A nanobody against the chaperone TorD

The starting design is a nanobody (VHH) modelled against a mostly helical surface of the chaperone protein TorD from Aeromonas salmonicida.

Target sequence: MQEFLATSERRAELYWWFATLFSAELSDKQIAEYDSYDVRSFLKSLSTLDPMRPAVTELNEAIARLLVRDERATALAADFKGLFLADTAVQPYESAHLDASSLGRMQQRLVRLAIDVSAKYPQPVDHLGVELDLMGNLIIRAAEAPSADQREQWLGEQEAVLHGHLLAWFPHFEVACRAADPFGFYGASARLLGVFLTMDANYLSLVKPASSAD

Starting design: QVQLVESGGGLVQAGGSLRLSCAASGLTDSMYPIAWFRRAPGKEREFVAAISILGGRTYYADSVKGRFTISRDHAKNTVSLQMNSLRPEDTAVYYCAAMENGFFRGAGSEDAYDYWGQGTRVTVSA

This is the structural model for those sequences.
Amino acid sequence: MQEFLATSERRAELYWWFATLFSAELSDKQIAEYDSYDVRSFLKSLSTLDPMRPAVTELNEAIARLLVRDERATALAADFKGLFLADTAVQPYESAHLDASSLGRMQQRLVRLAIDVSAKYPQPVDHLGVELDLMGNLIIRAAEAPSADQREQWLGEQEAVLHGHLLAWFPHFEVACRAADPFGFYGASARLLGVFLTMDANYLSLVKPASSAD
Amino acid sequence: QVQLVESGGGLVQAGGSLRLSCAASGLTDSMYPIAWFRRAPGKEREFVAAISILGGRTYYADSVKGRFTISRDHAKNTVSLQMNSLRPEDTAVYYCAAMENGFFRGAGSEDAYDYWGQGTRVTVSA
Repeated sequence: MQEFLATSERRAELYWWFATLFSAELSDKQIAEYDSYDVRSFLKSLSTLDPMRPAVTELNEAIARLLVRDERATALAADFKGLFLADTAVQPYESAHLDASSLGRMQQRLVRLAIDVSAKYPQPVDHLGVELDLMGNLIIRAAEAPSADQREQWLGEQEAVLHGHLLAWFPHFEVACRAADPFGFYGASARLLGVFLTMDANYLSLVKPASSAD
Repeated sequence: QVQLVESGGGLVQAGGSLRLSCAASGLTDSMYPIAWFRRAPGKEREFVAAISILGGRTYYADSVKGRFTISRDHAKNTVSLQMNSLRPEDTAVYYCAAMENGFFRGAGSEDAYDYWGQGTRVTVSA
């Protein structure tokens, strides 16, 4: 149980970190925090996982360039706008990469789960940031579940969102983002997120209720 | 909107103990990392302690390690700070703060916290 709680905290933090990166521009203060001991230690801990190491290396190189970039907050905000907000941008929405029913499926899921994201996210509910934040919410619900049956329900909801939404379209978004990002911070972030989603899918396949073993 | 309300402050003799509590309202299903900061007269606010969203990780300023314990009640979405072996230099207004989930930020950085309580006064007499 202690290992499950610690893993759940780390998973939720990663999902929320990526949700923040793709939902809004970073302030100068937020950029500066990448030079802090805590964030550097966090990224170093990710690099101890073999599949993540190359993507963390790329991201660290982009962070190093970002920290010394002239007018870094304004310049990074321009990258964000060009990549994600312009009409010709990489569209960070599931429906832009799959089909129009994607938005409806996310809306129905949020209604069924009694989750209202409108106070936090002005974007449509199939936005990358919303889908990532939802994973964090479901992870916490599983970690706090009072019974094994409820925990299994919330783990099942995580599998449904990860496979039925995020992984269904994120690989296409990742390729487009990496091709379009001239500076490389958001491209490196997208690469790392792609590795994380794959590793998390494997983790979920291994985290089974006690009764699911033959 | 998120509101944080501290309680449990008061006057205590050196060597004594107090327990502060932070209650959150306006939080629905979201859990937030919570910290305590304090401001002594004439000084800037400084970090005291923080606790992660599930309570699996805790952080303490060096000056309070071993004397203060931060804990979380999951059922009530409240956070407590047990302060033992109090000293006159612990005299301050104590603030509860919450960090919006998202970008990983240093637990001790005042600027990482998005919501703040009004504070509760702790006075430790010599």

Every structure and effect described here comes from a computed prediction, not from measurement. Residues are numbered sequentially along each chain, without an antibody numbering scheme.

Of the binder's loops, CDR2 makes most of the contact. S52 and the backbone of L54, G55 and G56 hydrogen-bond to target E9, and R57 forms a salt bridge with target E13. Binder I53 rests on target W16, and L54 on target E9, I140, A143 and E144. In CDR1, M31 touches target E144. In CDR3, F103 lies against target W17, and D111 pairs with target K29. This design is the first lead.

1. What happens with N to D at position 101? Binder N101, in CDR3, grazes target W16, T20 and K120. Prediction: The variant is predicted to bind worse, and the starting design stays. No reliable pose emerges, so there are no new contacts to interpret. One possibility is that a negative charge is costly beside the target's tryptophan ring.

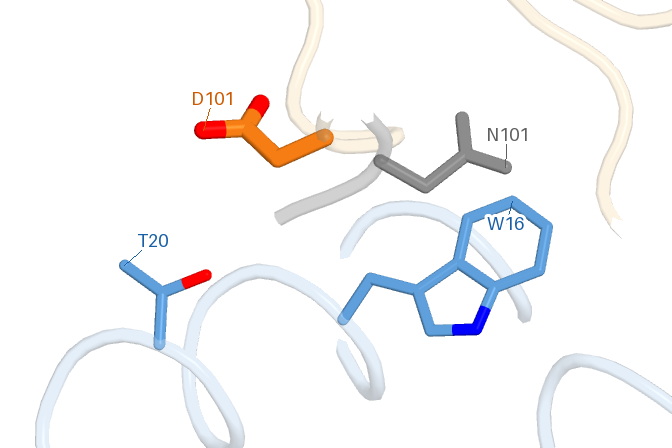
N to D at position 101, with the old side chain in gray, the new one in orange, and target W16 and T20 in blue. Only one of the repeated predictions is pictured each time, with dashes for its possible hydrogen bonds; the text goes by what most predictions agree on, which may be fewer bonds.

2. What does A to R at position 112 do? Binder A112, in CDR3, has no consistent contact with the target. Prediction: Predicted affinity is about the same, and the mutation is not kept. The arginine forms a salt bridge with target E33 but also sits near the positive target K29, and binder F103 loses target W17. The gains and costs may cancel.

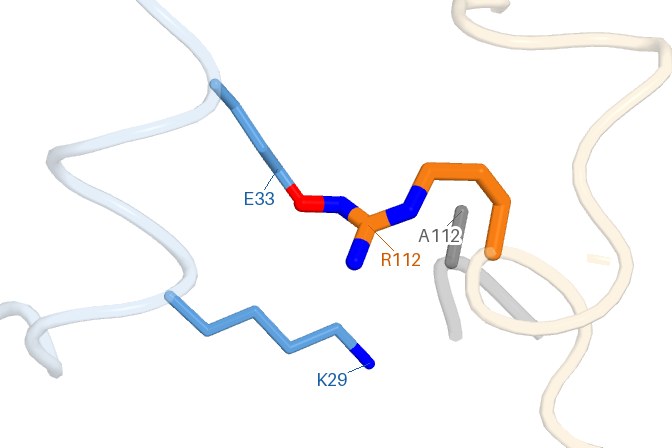
A to R at position 112, with target K29 and E33.

3. How does M to L at position 31 fare? Binder M31 lies against target E144. Prediction: The variant comes out level with the current lead, so M31 stays. Leucine keeps that contact and adds target I140. It seems that one medium-sized nonpolar side chain serves about as well as the other here.

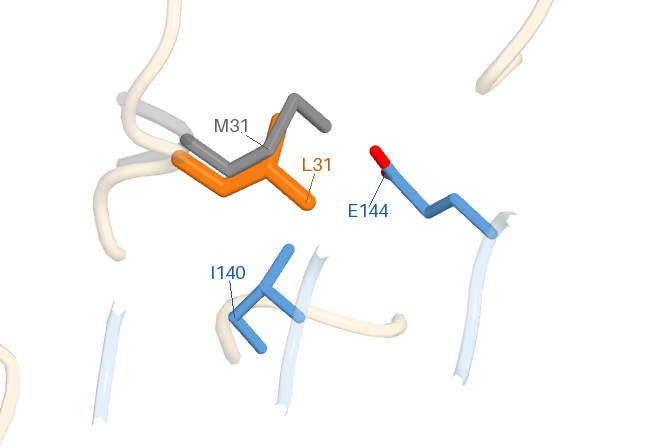
M to L at position 31, with target I140 and E144.

4. What follows from D to W at position 29? Binder D29, in CDR1, only brushes target N137. Prediction: Predicted binding is essentially unchanged, and D29 stays. The tryptophan finds no steady partner. Binder M31 gains contact with target W16, N137 and I140, while R57 loses its salt bridge to target E13. A large ring probably offers little without a surface to cover.

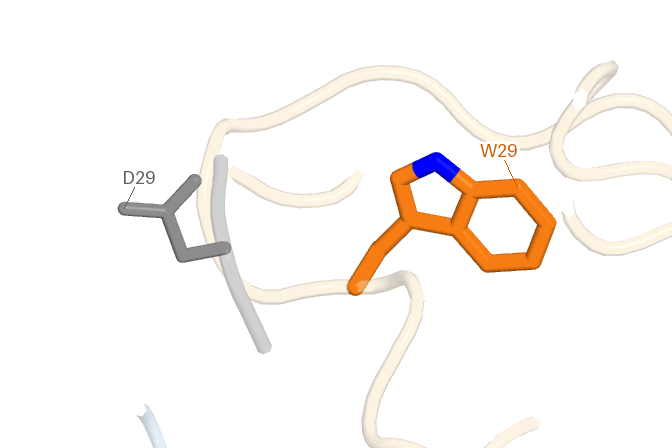
D to W at position 29, with the old binder laid onto the new pose and no target residue close enough to draw.

5. What happens with R to N at position 57? Binder R57 pairs with target E13, though it also lies near the positive target R10. Prediction: Predicted affinity decreases, and R57 stays. The variant cannot be placed on the target with confidence. Asparagine is short and neutral, so the lost salt bridge may matter more than any relief from repulsion.

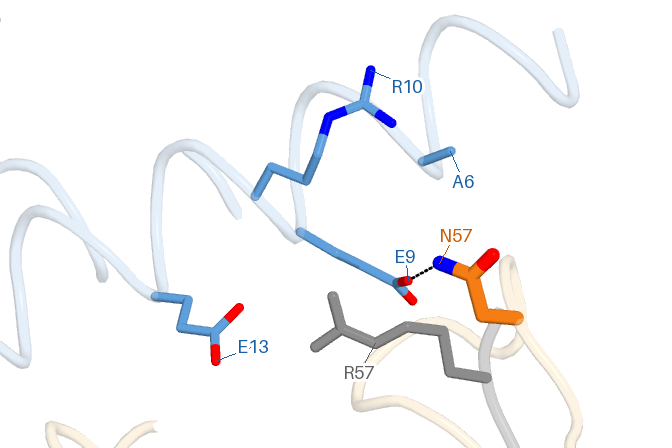
R to N at position 57, with target A6, E9, R10 and E13.

6. What do R to F at position 105 and S to N at position 109 do together? In CDR3, R105 grazes target E33, and S109 has no regular partner. Prediction: Predicted binding is stronger, and this variant becomes the current lead. F105 settles against target V39 and F42, while N109 touches and hydrogen-bonds to target K29. Covering a nonpolar patch with an aromatic ring is a plausible gain, but this variant alone cannot separate the two mutations.

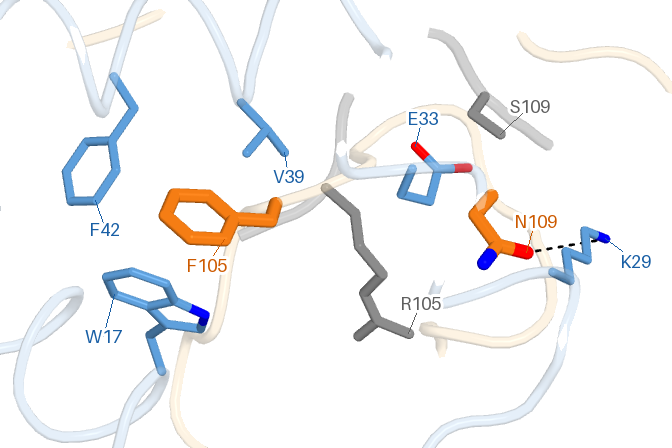
R to F at position 105 and S to N at position 109, with target W17, K29, E33, V39 and F42.

7. How does G to L at position 106 fare? Binder G106, in CDR3, lightly touches target E33. Prediction: The variant comes out slightly ahead in the prediction and is carried forward. Leucine only skims target E33, D38 and V39, but the backbone of binder F104 gains a hydrogen bond to target E13. Replacing a flexible glycine may help by steadying the loop.

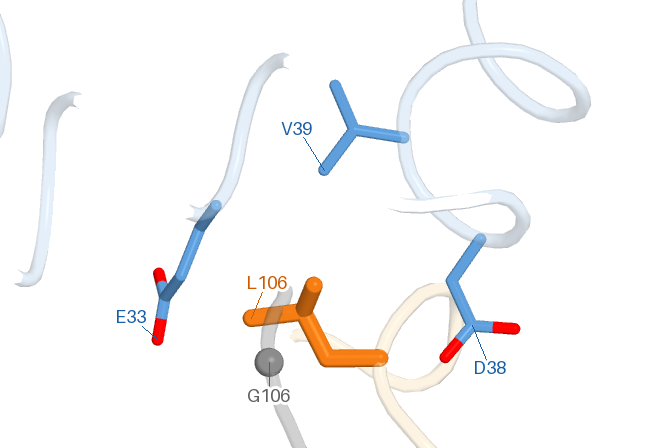
G to L at position 106, with target E33, D38 and V39.

8. What follows from I to V at position 53 and G to T at position 56? In CDR2, I53 rests on target W16, and the G56 backbone hydrogen-bonds to target Q2 and E9. Prediction: Predicted affinity increases slightly, and both mutations join the current lead. V53 touches target I140 and makes a backbone hydrogen bond to E9. T56 lies against target L5, A6 and E9 and also hydrogen-bonds to E9. The loop may fit the helix more closely, though neither mutation can be credited alone.

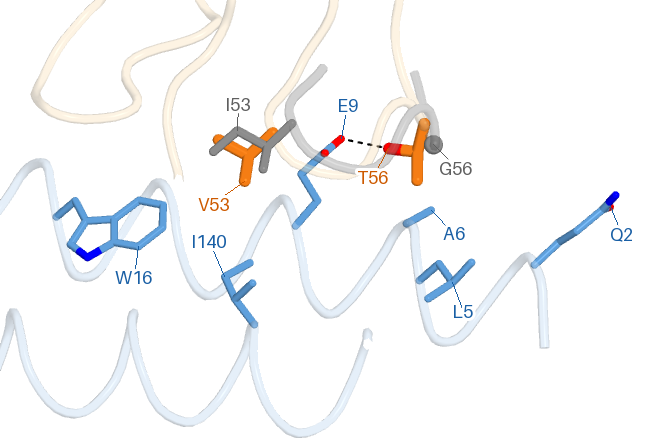
I to V at position 53 and G to T at position 56, with target Q2, L5, A6, E9, W16 and I140.

9. What does F to R at position 103 do? In the current lead, binder F103 lies against target W16, W17 and T20. Prediction: The variant is predicted to bind far better and becomes the current lead. R103 forms a salt bridge with target E33. The target's tryptophans still have partners, as binder N101 now meets W16 and binder F105 meets W17. The likely benefit is a new charge pair, with neighbouring residues taking over the nonpolar surface.

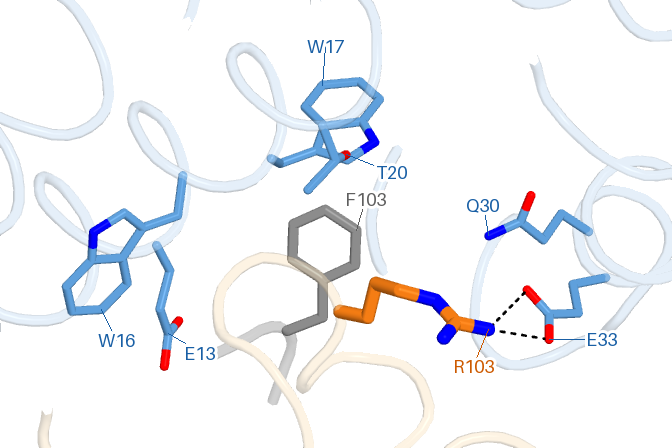
F to R at position 103, with target E13, W16, W17, T20, Q30 and E33.

10. What happens with R to Y at position 57 and N to F at position 101? Binder R57 pairs with target E13, and N101 rests on target W16. Prediction: Predicted binding is weaker, and neither mutation is kept. Y57 lies along target A6, E9 and R10 and hydrogen-bonds to the A6 backbone, while F101 stays on target W16. Binder V53 loses target W16 and I140. Removing the E13 salt bridge is a plausible cost, as in variant 5, but F101 may share the responsibility.

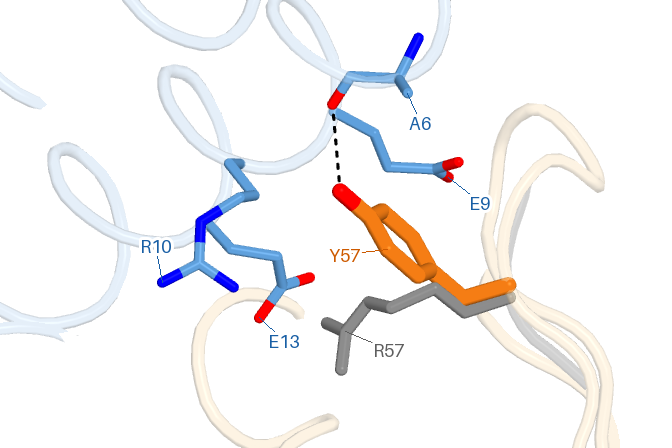
R to Y at position 57, with target A6, E9, R10 and E13.

11. How does G to K at position 55 fare? Binder G55, in CDR2, now has only a glancing contact with target E9. Prediction: Predicted affinity holds about steady, and G55 stays. Lysine also just grazes E9 and forms no salt bridge. An opposite charge nearby apparently adds little unless the charged groups meet.

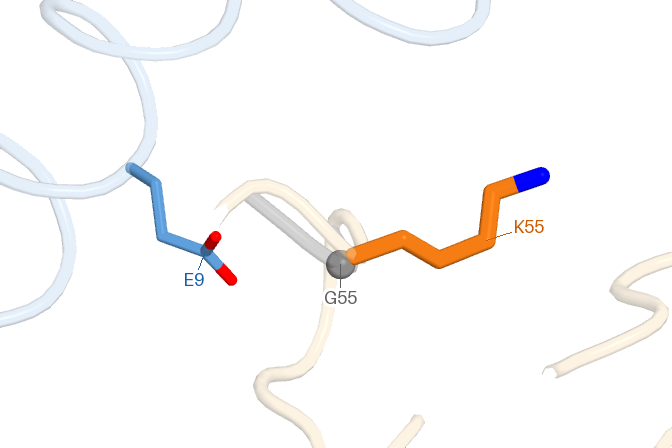
G to K at position 55, with target E9.

12. What do L to R at position 54 and N to F at position 101 do together? Binder L54 nestles among target S8, E9, I140, A143 and E144, and N101 touches target W16. Prediction: The variant comes out far behind in the prediction and is dropped. R54 keeps most of the leucine's contacts, adding a salt bridge to target E144 and a hydrogen bond to the A143 backbone. F101 reaches target W16, K120 and D133. However, binder V53 loses target I140, and T56 loses target L5 and A6. Either larger side chain, or both, may push CDR2 out of its close fit.

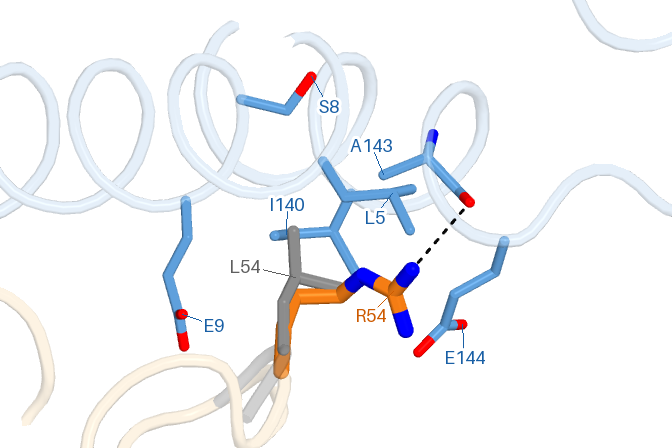
L to R at position 54, with target L5, S8, E9, I140, A143 and E144.

13. What follows from F to W at position 105? Binder F105 sits against target W17, V39 and F42. Prediction: The variant is predicted to bind about equally well, so F105 stays. Tryptophan covers the same patch and adds target D38, while binder D111 loses its contact with target K29. The patch seems to accept either aromatic ring.

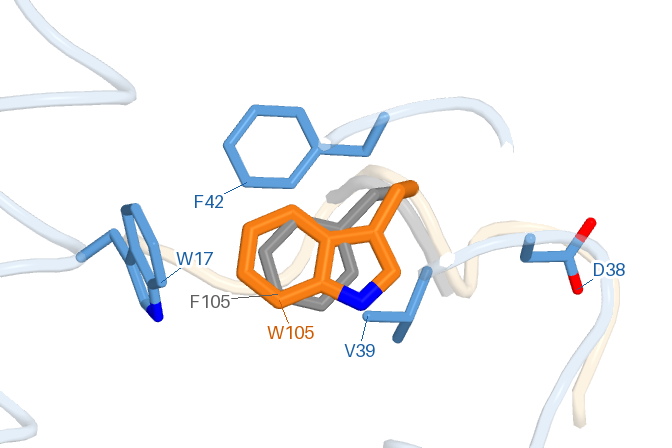
F to W at position 105, with target W17, D38, V39 and F42.

14. What does N to S at position 109, a return to the starting residue, do? In the current lead, binder N109 only brushes target E33. Prediction: Predicted binding hardly changes, and N109 stays. Serine makes no lasting contact. The position appears to matter little at this stage, which points to F105 as the likelier source of the gain in variant 6.

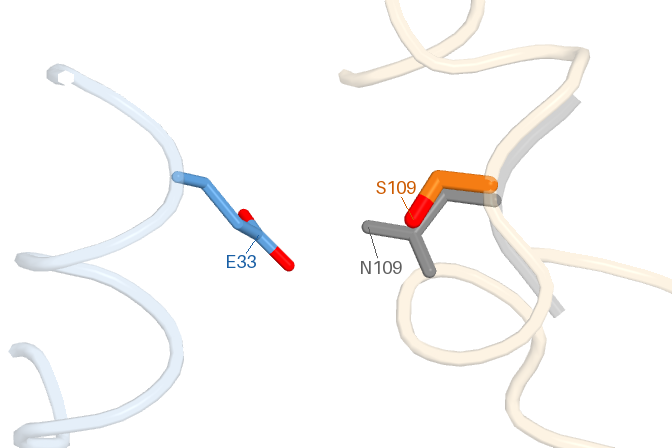
N to S at position 109, with target E33.

15. What happens with G to H at position 55 and L to N at position 106? Binder G55 grazes target E9, and L106 now rests on target E33. Prediction: Predicted affinity decreases sharply, and the current lead stays. H55 remains at the edge of target E9, and N106 makes a backbone hydrogen bond to target D38. Binder F105 loses target W17 and F42, and T56 loses its backbone hydrogen bond to target E9. Each mutation may disturb its neighbour, but their shares cannot be separated.

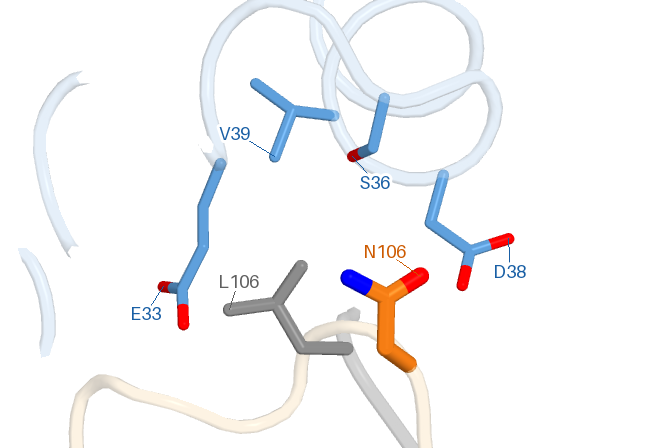
L to N at position 106, with target E33, S36, D38 and V39.

The best design overall is variant 9, which is predicted to bind far better than the start and has a confidently modelled interface. It carries V53, T56, R103, F105, L106 and N109 in place of the starting residues.

Final design: QVQLVESGGGLVQAGGSLRLSCAASGLTDSMYPIAWFRRAPGKEREFVAAISVLGTRTYYADSVKGRFTISRDHAKNTVSLQMNSLRPEDTAVYYCAAMENGRFFLAGNEDAYDYWGQGTRVTVSA

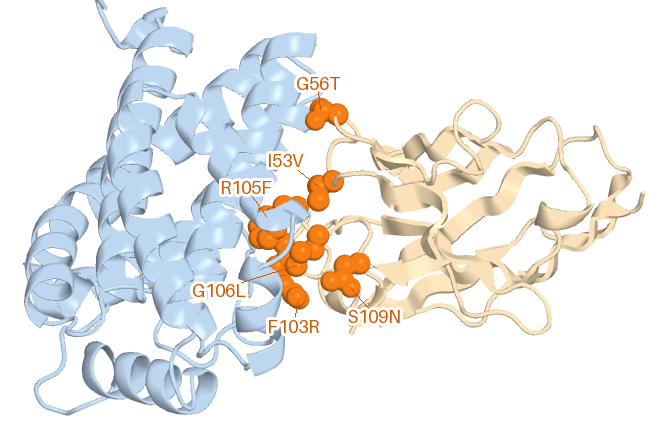
The final complex, with the target in pale blue, the binder in pale orange, and side chains that differ from the start as orange spheres.

What does this target want from a binder? The predictions favor a CDR2 that fits closely around target E9, with hydrogen bonds from its backbone and from the small polar residues S52 and T56. Nonpolar V53 and L54 cover the adjoining target surface, including W16, I140 and A143. Arginine at binder position 57 pairs with target E13, and both variants that replace it fall behind.

In CDR3, the predictions favor arginine at 103 to pair with target E33, an aromatic ring at 105 over target W17, V39 and F42, and leucine beside it at 106. Neutral N101 rests on target W16. Binder E100 pairs with target K120, D111 touches target K29, and framework H74 hydrogen-bonds to target E144, although no variant tests these positions.

The predictions argue against a negative charge at binder position 101, against R54 combined with F101, and against H55 combined with N106. The single mutations tried at binder positions 29, 31, 55, 109 and 112 make little difference. Above all, avoid adding contacts at the expense of the existing fit: the largest predicted losses come with new polar bonds, but also with CDR2 or F105 losing part of its hold on the target.